# Fitting a Two-Helix Minibinder to a Hemerythrin Domain

One lysine stood out on our target, a hemerythrin domain-containing protein from a Planctomycetota bacterium. It sat in the first turn of a helix, where both helices of the 64-residue starting binder met it.

Here is the target: MDAIQLLKRDHDQFRALLEKLEETSDRAIKARSALFHSLKAELVAHETIEEEILYPTMAEHRSAEDIVAHSYEEHHVIDVLLDELETLSFEDEAWSAKAHVLKENLEHHLEDEEEDLFPKALRLLSAEERADLGDEMEERQDEVLEAAVAHPHARVDKPR

And here is the starting design: VESAATKEKKRKKKRVRLRIQLLLIYAKEAAEDDGGDGDDEEDTEELLVIILEMIIEFLKKLLQ

Backbone model:
């Protein structure tokens, strides 16, 4: 699969998950917990394949260094928000407000990639390079998800 | 001889399966939270509805 198509499909899935999380009643604590942990596992797997495979490849091109650096920092902001949401009690009054901030920051990040990073990748990388990267990224993503299935309560950090 | 289209479909099935497995694991852990005592029927019902909706969405991705 083309690497950029893979990432765009993940972005659509995150938008759907964020919508469901926002639609979840504040009283539905079990649903909130299940949705949040599922979203987090998916985001960690997505960030991992970008940070290990796509971003380093793009950063070999001088014209992409600033966009890649910006993308890493946006991942850091999202990681902080995910950690804070996991640390708060799901019953906390601040949980909904912080989840909305996560949604705003994640949607902004997805738009930045779709409007700036991905078009740059299409110009800098051949279709064959993107297909090869896509295969590597899919395999790595499956490994991360398999590890999460095996150790669902493991650390919130990216897998080893 | 496996085609590229067949290989991609096989990977898609694997990802859908893994995502459903994760959802069910987290749903089970949420349902087992002692803070709920298992007595809040509305919370449990909303959890089940959301689980079903998510599984349907993952399966729709498989059929596309």
């Amino acid at each position: 699969m083309d690497a950029i198509q893979l990432l765009k499909r993940d972005h659509d899935q995150f938008r759907a998950l964020l919508e469901k999380l926002e639609e979840t009643s504040d009283r539905a604590i079990k649903a909130r917990s299940a949705l949040f942990h599922s979203l987090k596992a998916e985001l960690v797997a997505h960030e991992t394949i970008e940070e290990e495979i796509l971003y380093p490849t793009m950063a070999e091109h001088r014209s992409a260094e600033d966009i890649v650096a910006h993308s890493y920092e946006e991942h850091h902001v999202i990681d902080v928000l995910l950690d804070e949401l996991e640390t708060l009690s799901f019953e906390d009054e601040a949980w909904s407000a912080k989840a909305h901030v996560l949604k705003e920051n994640l949607e902004h990040h997805l738009e930045d990639e779709e409007e700036d990073l991905f078009p740059k990748a299409l110009r800098l990388l051949s279709a064959e390079e993107r297909a090869d990267l896509g295969d590597e990224m899919e395999e790595r993503q499956d490994e991360v998800l398999e590890a999460a299935v095996a150790h669902p309560h493991a650390r919130v950090d990216k897998p080893r | 001889v496996e085609s590229a289209a067949t290989k991609e479909k096989k990977r898609k099935k694997k990802r859908v399966r893994l995502r459903i497995q994760l959802l069910l694991i987290y749903a089970k852990e949420a349902a087992e939270d002692d803070g709920g005592d298992g007595d809040d029927e509305e919370d449990t019902e909303e959890l089940l509805v959301i689980i079903l909706e998510m599984i349907i969405e993952f399966l729709k991705k498989l059929l596309q």

Every structure and binding outcome here was predicted, and none was measured. At each step, a script applied mutations to the running best, initially the starting design.

## Along the binder's first helix

We began with K14Y/L18K/E57Q, and for this variant the predicted affinity declined. Binder Lys14 had formed a salt bridge with target Glu146, where tyrosine offered a hydrogen bond. The new Lys18 took over that bridge but gave up leucine's packing against target Leu145, probably a poor exchange. Gln57 only grazed the target.

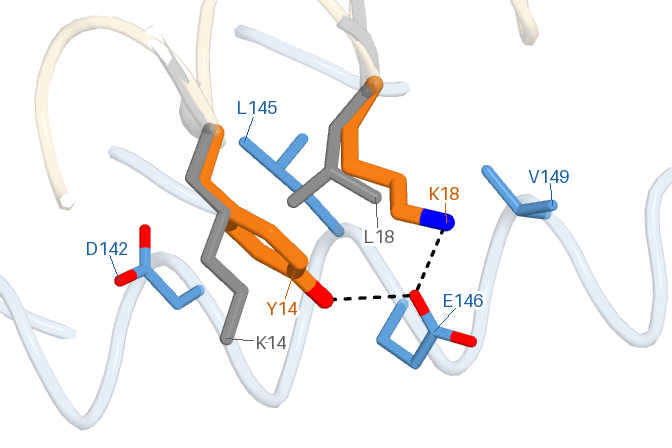
L18K and K14Y beside target Asp142, Leu145 and Glu146, with old side chains gray, new ones orange and target residues blue. Only one of the repeated predictions is pictured each time, with dashes for its possible hydrogen bonds; the text follows the consensus of the predictions, so the two can differ.

L22F/E46H/L47Y was predicted to be strongly unfavorable for binding. Binder Leu22 had rested on target Ala148 and Val149, Glu46 on target Ala28, and Leu47 on target Lys30 and Ala31. The variant could not be placed reliably, so crowding by the larger rings was only a guess.

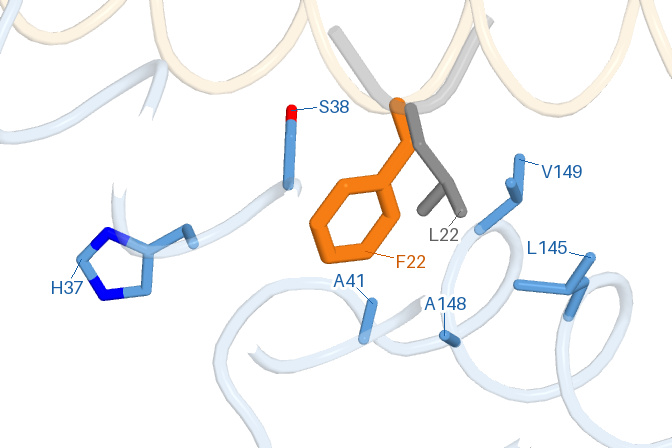
L22F near target Leu145, Ala148 and Val149.

The computed outcome of L22W/D43Y was a large loss of binding. Binder Asp43 had hydrogen-bonded to the backbone of target Ile29 and Lys30. Again no trustworthy complex emerged, and again position 22 carried an aromatic ring, hinting at limited room there.

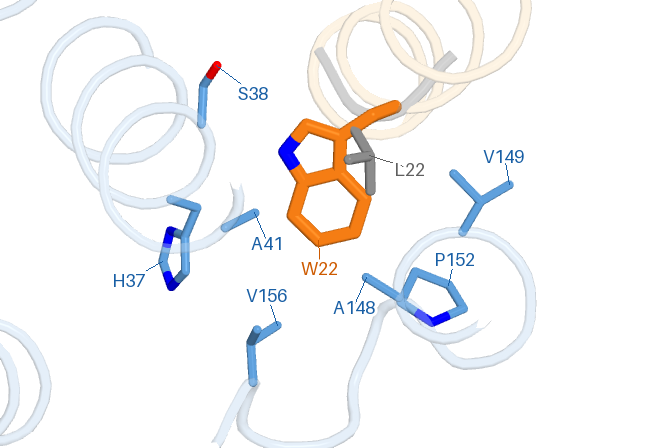
L22W near target Ala41, Ala148 and Val149.

Put simply, Y26Q/A30H/E53D was predicted to make the binder stick far less tightly. Binder Tyr26 had covered target His37, Ser38 and Ala41, whereas glutamine lay against Ala34 and His37. Histidine at binder position 30 left target Lys30 for Ser33, Ala34 and His37, while Asp53 kept the salt bridge to target Lys20. The contacts revealed no single culprit.

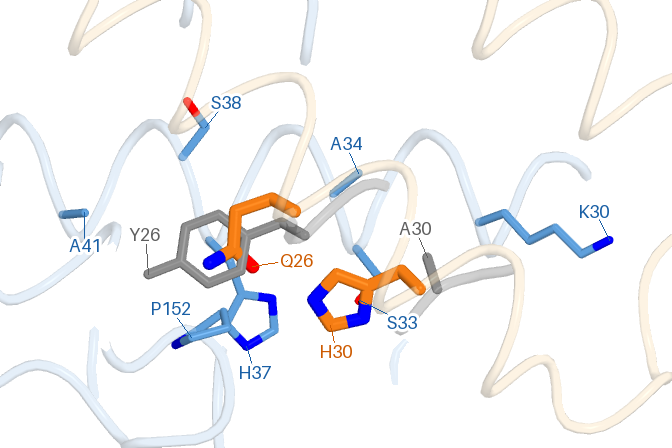
Y26Q and A30H beside target Lys30, Ala34 and His37.

Compared with the running best, the binder carrying R15F/L18A showed a loss of modelled affinity. Phenylalanine could not replace arginine's salt bridge to target Glu138, and alanine hardly reached target Leu145. Both charge pairing and hydrophobic coverage seemed to suffer.

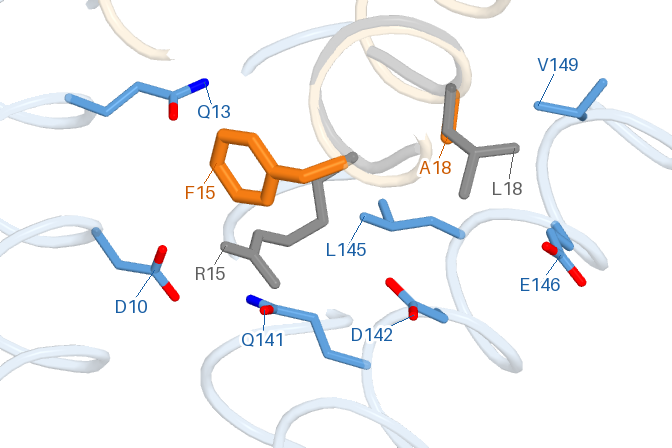
R15F and L18A near target Gln13, Asp142 and Leu145.

## Around the target's Lys30

With A30G/D43Y/E57Q in place, the target was predicted to be engaged worse than by the running best. Binder Tyr43 leaned on target Arg27 and Ala28 without aspartate's backbone hydrogen bonds. Binder Gly30 scarcely met target Lys30, and binder Thr44 lost its hydrogen bond to it. Loosening several holds on that lysine together may have been the cost.

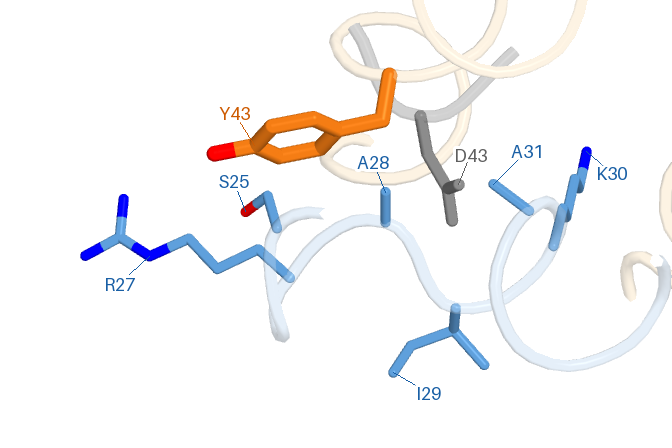
D43Y beside target Arg27, Ala28 and Lys30.

For the E8Y/E42Q/L47Y variant, computed affinity declined. Binder Tyr8 added a hydrogen bond to target Arg9, and binder position 42 stayed out of steady contact. Tyr47 still lay on target Lys30 and Ala31, but nearby binder Asp43 lost part of its hold, suggesting that the ring disturbed the local fit.

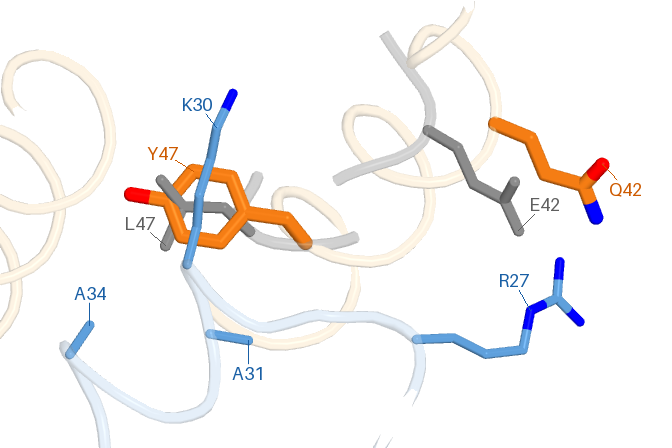
L47Y and E42Q near target Arg27, Lys30 and Ala31.

## The target's acidic helix and Gln13 face

L18I/E57M was predicted to be favorable for binding, and it became the running best. Isoleucine preserved the packing against target Leu145 and Glu146. Binder Glu57 had lacked a steady partner, whereas methionine reached target Gln13 and Leu17. That added nonpolar contact was a plausible source of the gain, although neither mutation was tested alone.

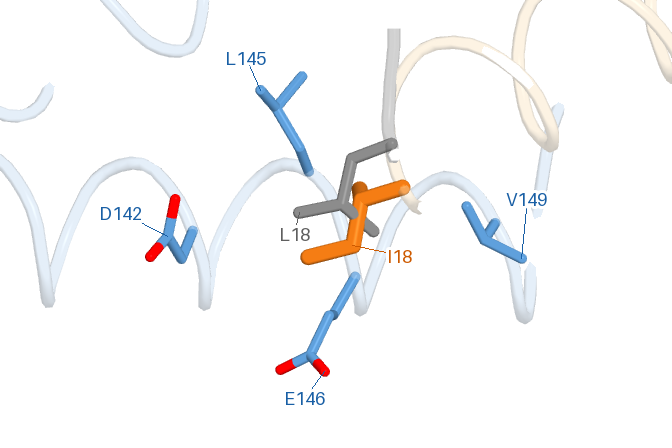
L18I beside target Asp142, Leu145 and Glu146.

The modelled outcome of R11K/K61T was a gain in binding, and both mutations were carried forward. Binder Arg11 had by then no stable contact, while lysine paired with target Glu139. Threonine at binder position 61 gave up a salt bridge to target Asp10 but kept a hydrogen bond to Gln13. Removing a positive charge beside target Arg9 may also have helped.

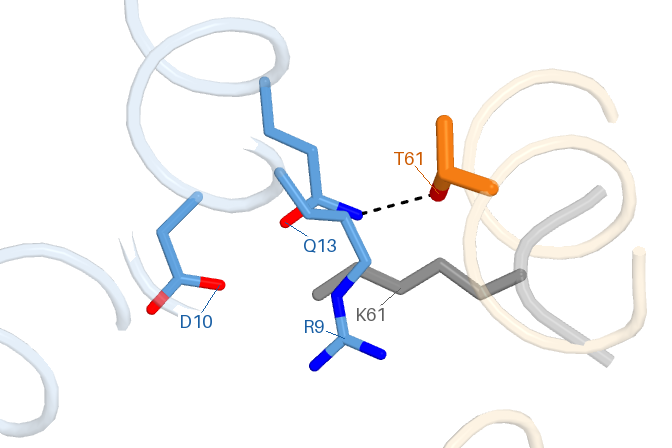
K61T beside target Arg9, Asp10 and Gln13.

## The target's Ala28 loop and Glu42

In plain terms, E42D/D43E was predicted to leave the binder sticking about as before. Shortening binder residue 42 removed the salt bridge it now made with target Arg27, while Glu43 still hydrogen-bonded to the backbone of target Ile29 and Lys30. That bridge apparently mattered little, and the running best stood.

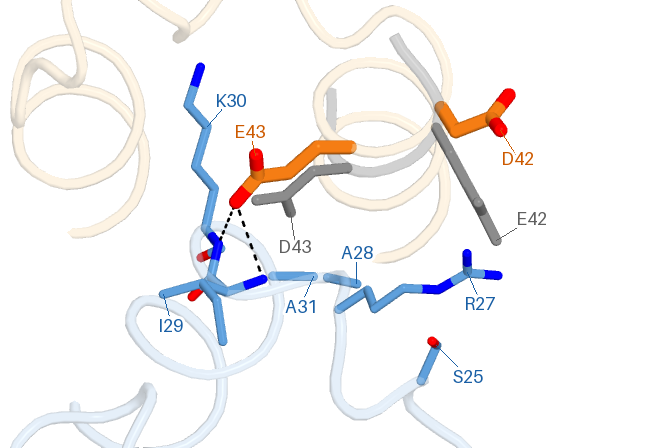
D43E and E42D near target Arg27, Ile29 and Lys30.

Against the running best, the binder carrying K7R/R19Q/D43Q showed a gain in predicted affinity, and it took over. Binder Gln19 replaced a salt bridge to target Glu42 with hydrogen bonds to both Gln13 and Glu42, a natural role for an amide that can donate and accept. Binder Gln43 lost aspartate's backbone hydrogen bonds yet still touched target Lys30, so those bonds were evidently dispensable. Binder Arg7 found no steady partner. The credit could not be divided among the three.

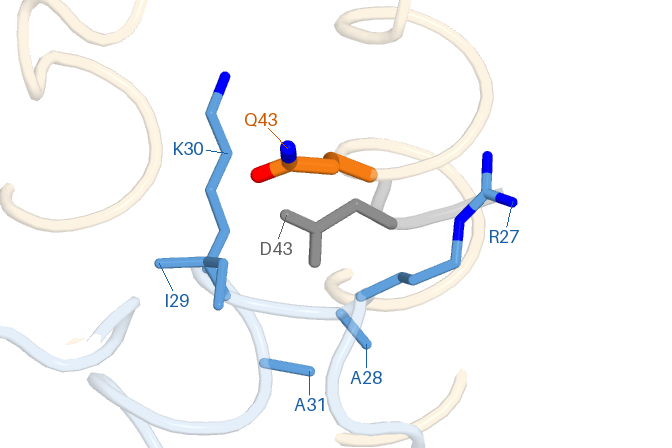
D43Q beside target Ala28, Ile29 and Lys30.

With D39G/F58Y in place, modelled engagement was about as good as before, so neither mutation was kept. Binder Tyr58 stayed on target Gln13 and added a hydrogen bond to target Glu42, perhaps merely replacing bonds to water. Binder position 39, in a loop, made no lasting contact.

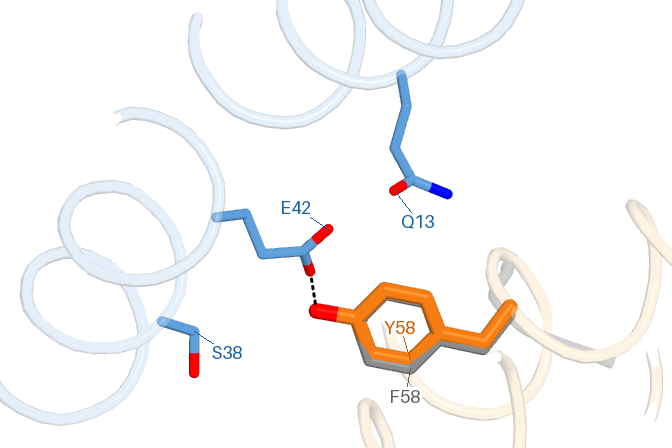
F58Y near target Gln13 and Glu42.

For the L23A/E46V variant, expected affinity held steady, as did the running best. Binder position 23 only brushed target Ser38 with either side chain. Valine rested on target Ala28 as glutamate had, suggesting that this contact needed no charge.

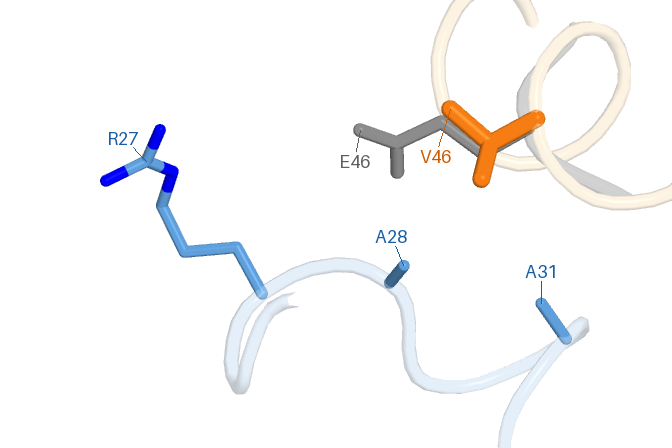
E46V beside target Arg27, Ala28 and Ala31.

E46D/F58R was computed to be neutral for binding and was not retained. Binder Asp46 remained on target Ala28, while Arg58 hydrogen-bonded to target Gln13 and formed a salt bridge with target Glu42. As with tyrosine there, extra polar contacts brought no clear benefit.

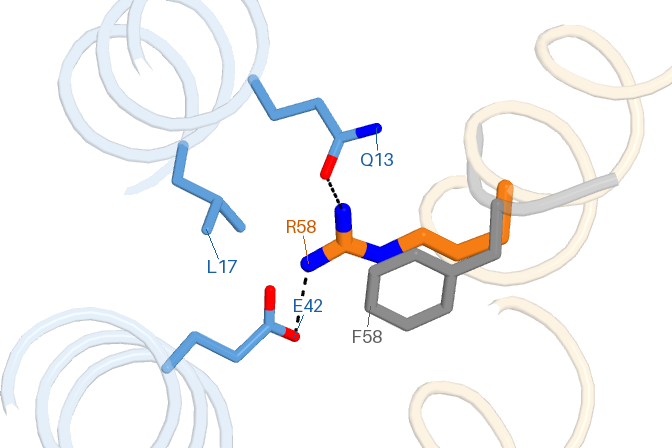
F58R near target Gln13, Leu17 and Glu42.

## From the target's Val149 to Ala31

The predicted outcome of L22E/L47A was a large loss of binding. Binder Leu22 had nestled among target Leu145, Ala148 and Val149. Glutamate abandoned that hydrophobic patch, hydrogen-bonding to target Ser38 and bringing its negative charge near target Glu42. Meanwhile, binder Ala47 touched target Ala31 instead of Lys30. Lost packing and repulsion probably both contributed.

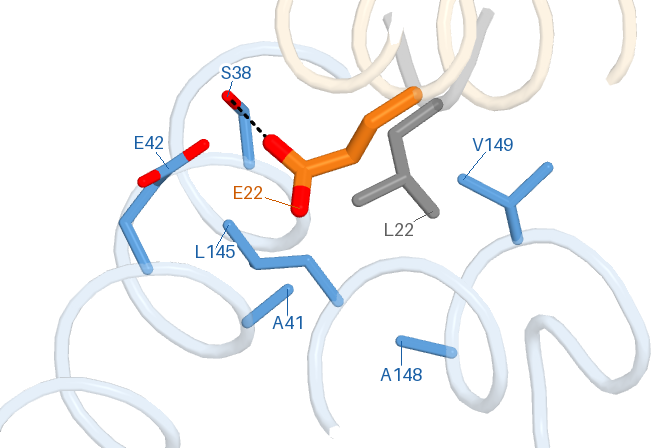
L22E among target Ser38, Glu42, Leu145 and Val149.

Simply put, I25A/Y26F/G38P left the binder sticking much as before in the prediction, and was set aside. Binder Phe26 kept the ring's contacts with target His37, Ser38, Ala41 and Pro152, without tyrosine's hydrogen bond to the Pro152 backbone. Binder Ala25 lost target Val149 but retained Pro152, and the new loop proline had no steady partner. The hydroxyl thus looked optional.

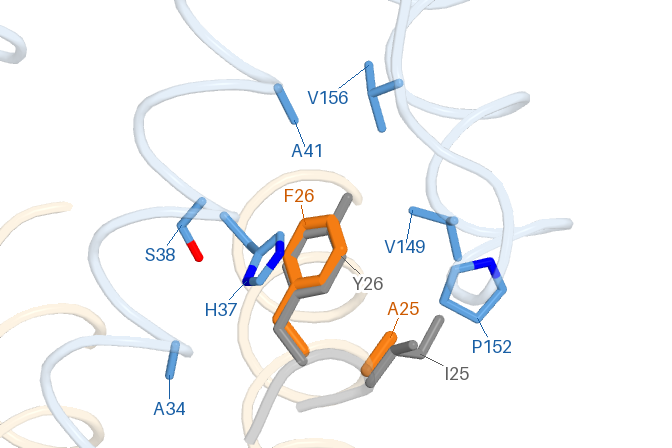
Y26F and I25A near target His37, Val149 and Pro152.

Relative to the running best, the binder carrying Y26N/Q43W showed no real change in computed affinity and was not adopted. Binder Asn26 touched target His37 and hydrogen-bonded to Ser38, while Trp43 lost contact with target Lys30. A ring at position 26 was therefore not essential here, which cautioned against blaming the earlier loss on Y26Q alone.

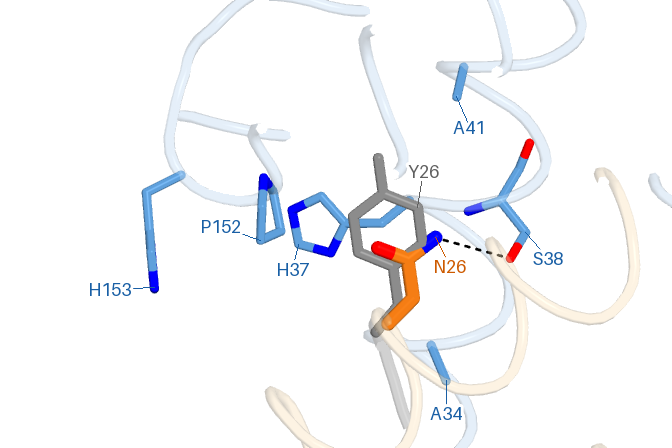
Y26N beside target His37, Ser38 and Pro152.

With L47K/F58M in place, predicted engagement was far worse than for the running best. Binder Lys47 lay against target Lys30 and Ala31, but neighboring binder residues Gln43 and Glu46 lost their packing. Binder Met58 also let go of target Gln13. Placing one lysine against another may have unsettled this end of the interface, though the methionine could have shared the blame.

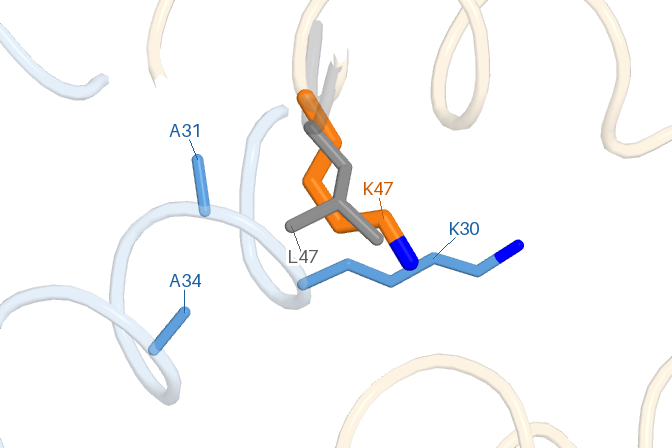
L47K beside target Lys30, Ala31 and Ala34.

## The whole interface

The overall best carried K7R/R11K/L18I/R19Q/D43Q/E57M/K61T. It was predicted to bind far better than the starting design, with a confidently modelled interface.

Here is its sequence: VESAATREKKKKKKRVRIQIQLLLIYAKEAAEDDGGDGDDEEQTEELLVIILEMIIMFLKTLLQ

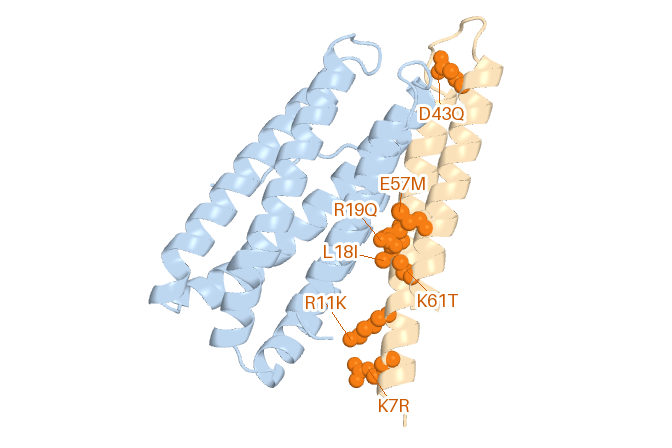
The whole complex, with the target pale blue, the binder pale orange and side chains that differ from the start as orange spheres.

So what did the predictions favor? On the binder's first helix, they favored medium-sized aliphatic side chains, Ile18 and Leu22, over the target patch of Leu145, Ala148 and Val149. Beside them, the binder's positive Lys11 and Arg15 complemented target Asp135, Glu138 and Asp142, and its neutral, polar Gln19 linked target Gln13 and Glu42. On the second helix, they favored Leu47 against target Lys30 and a nonpolar Met57 against target Leu17, with Thr61 in place of lysine.

Binder positions 26, 43, 46 and 58 each tolerated some quite different side chains. Mutations always came in groups, so the warnings remained inferences: the predictions argued against alanine or lysine at binder position 18, rings or an acid at 22, and tyrosine, alanine or lysine at 47.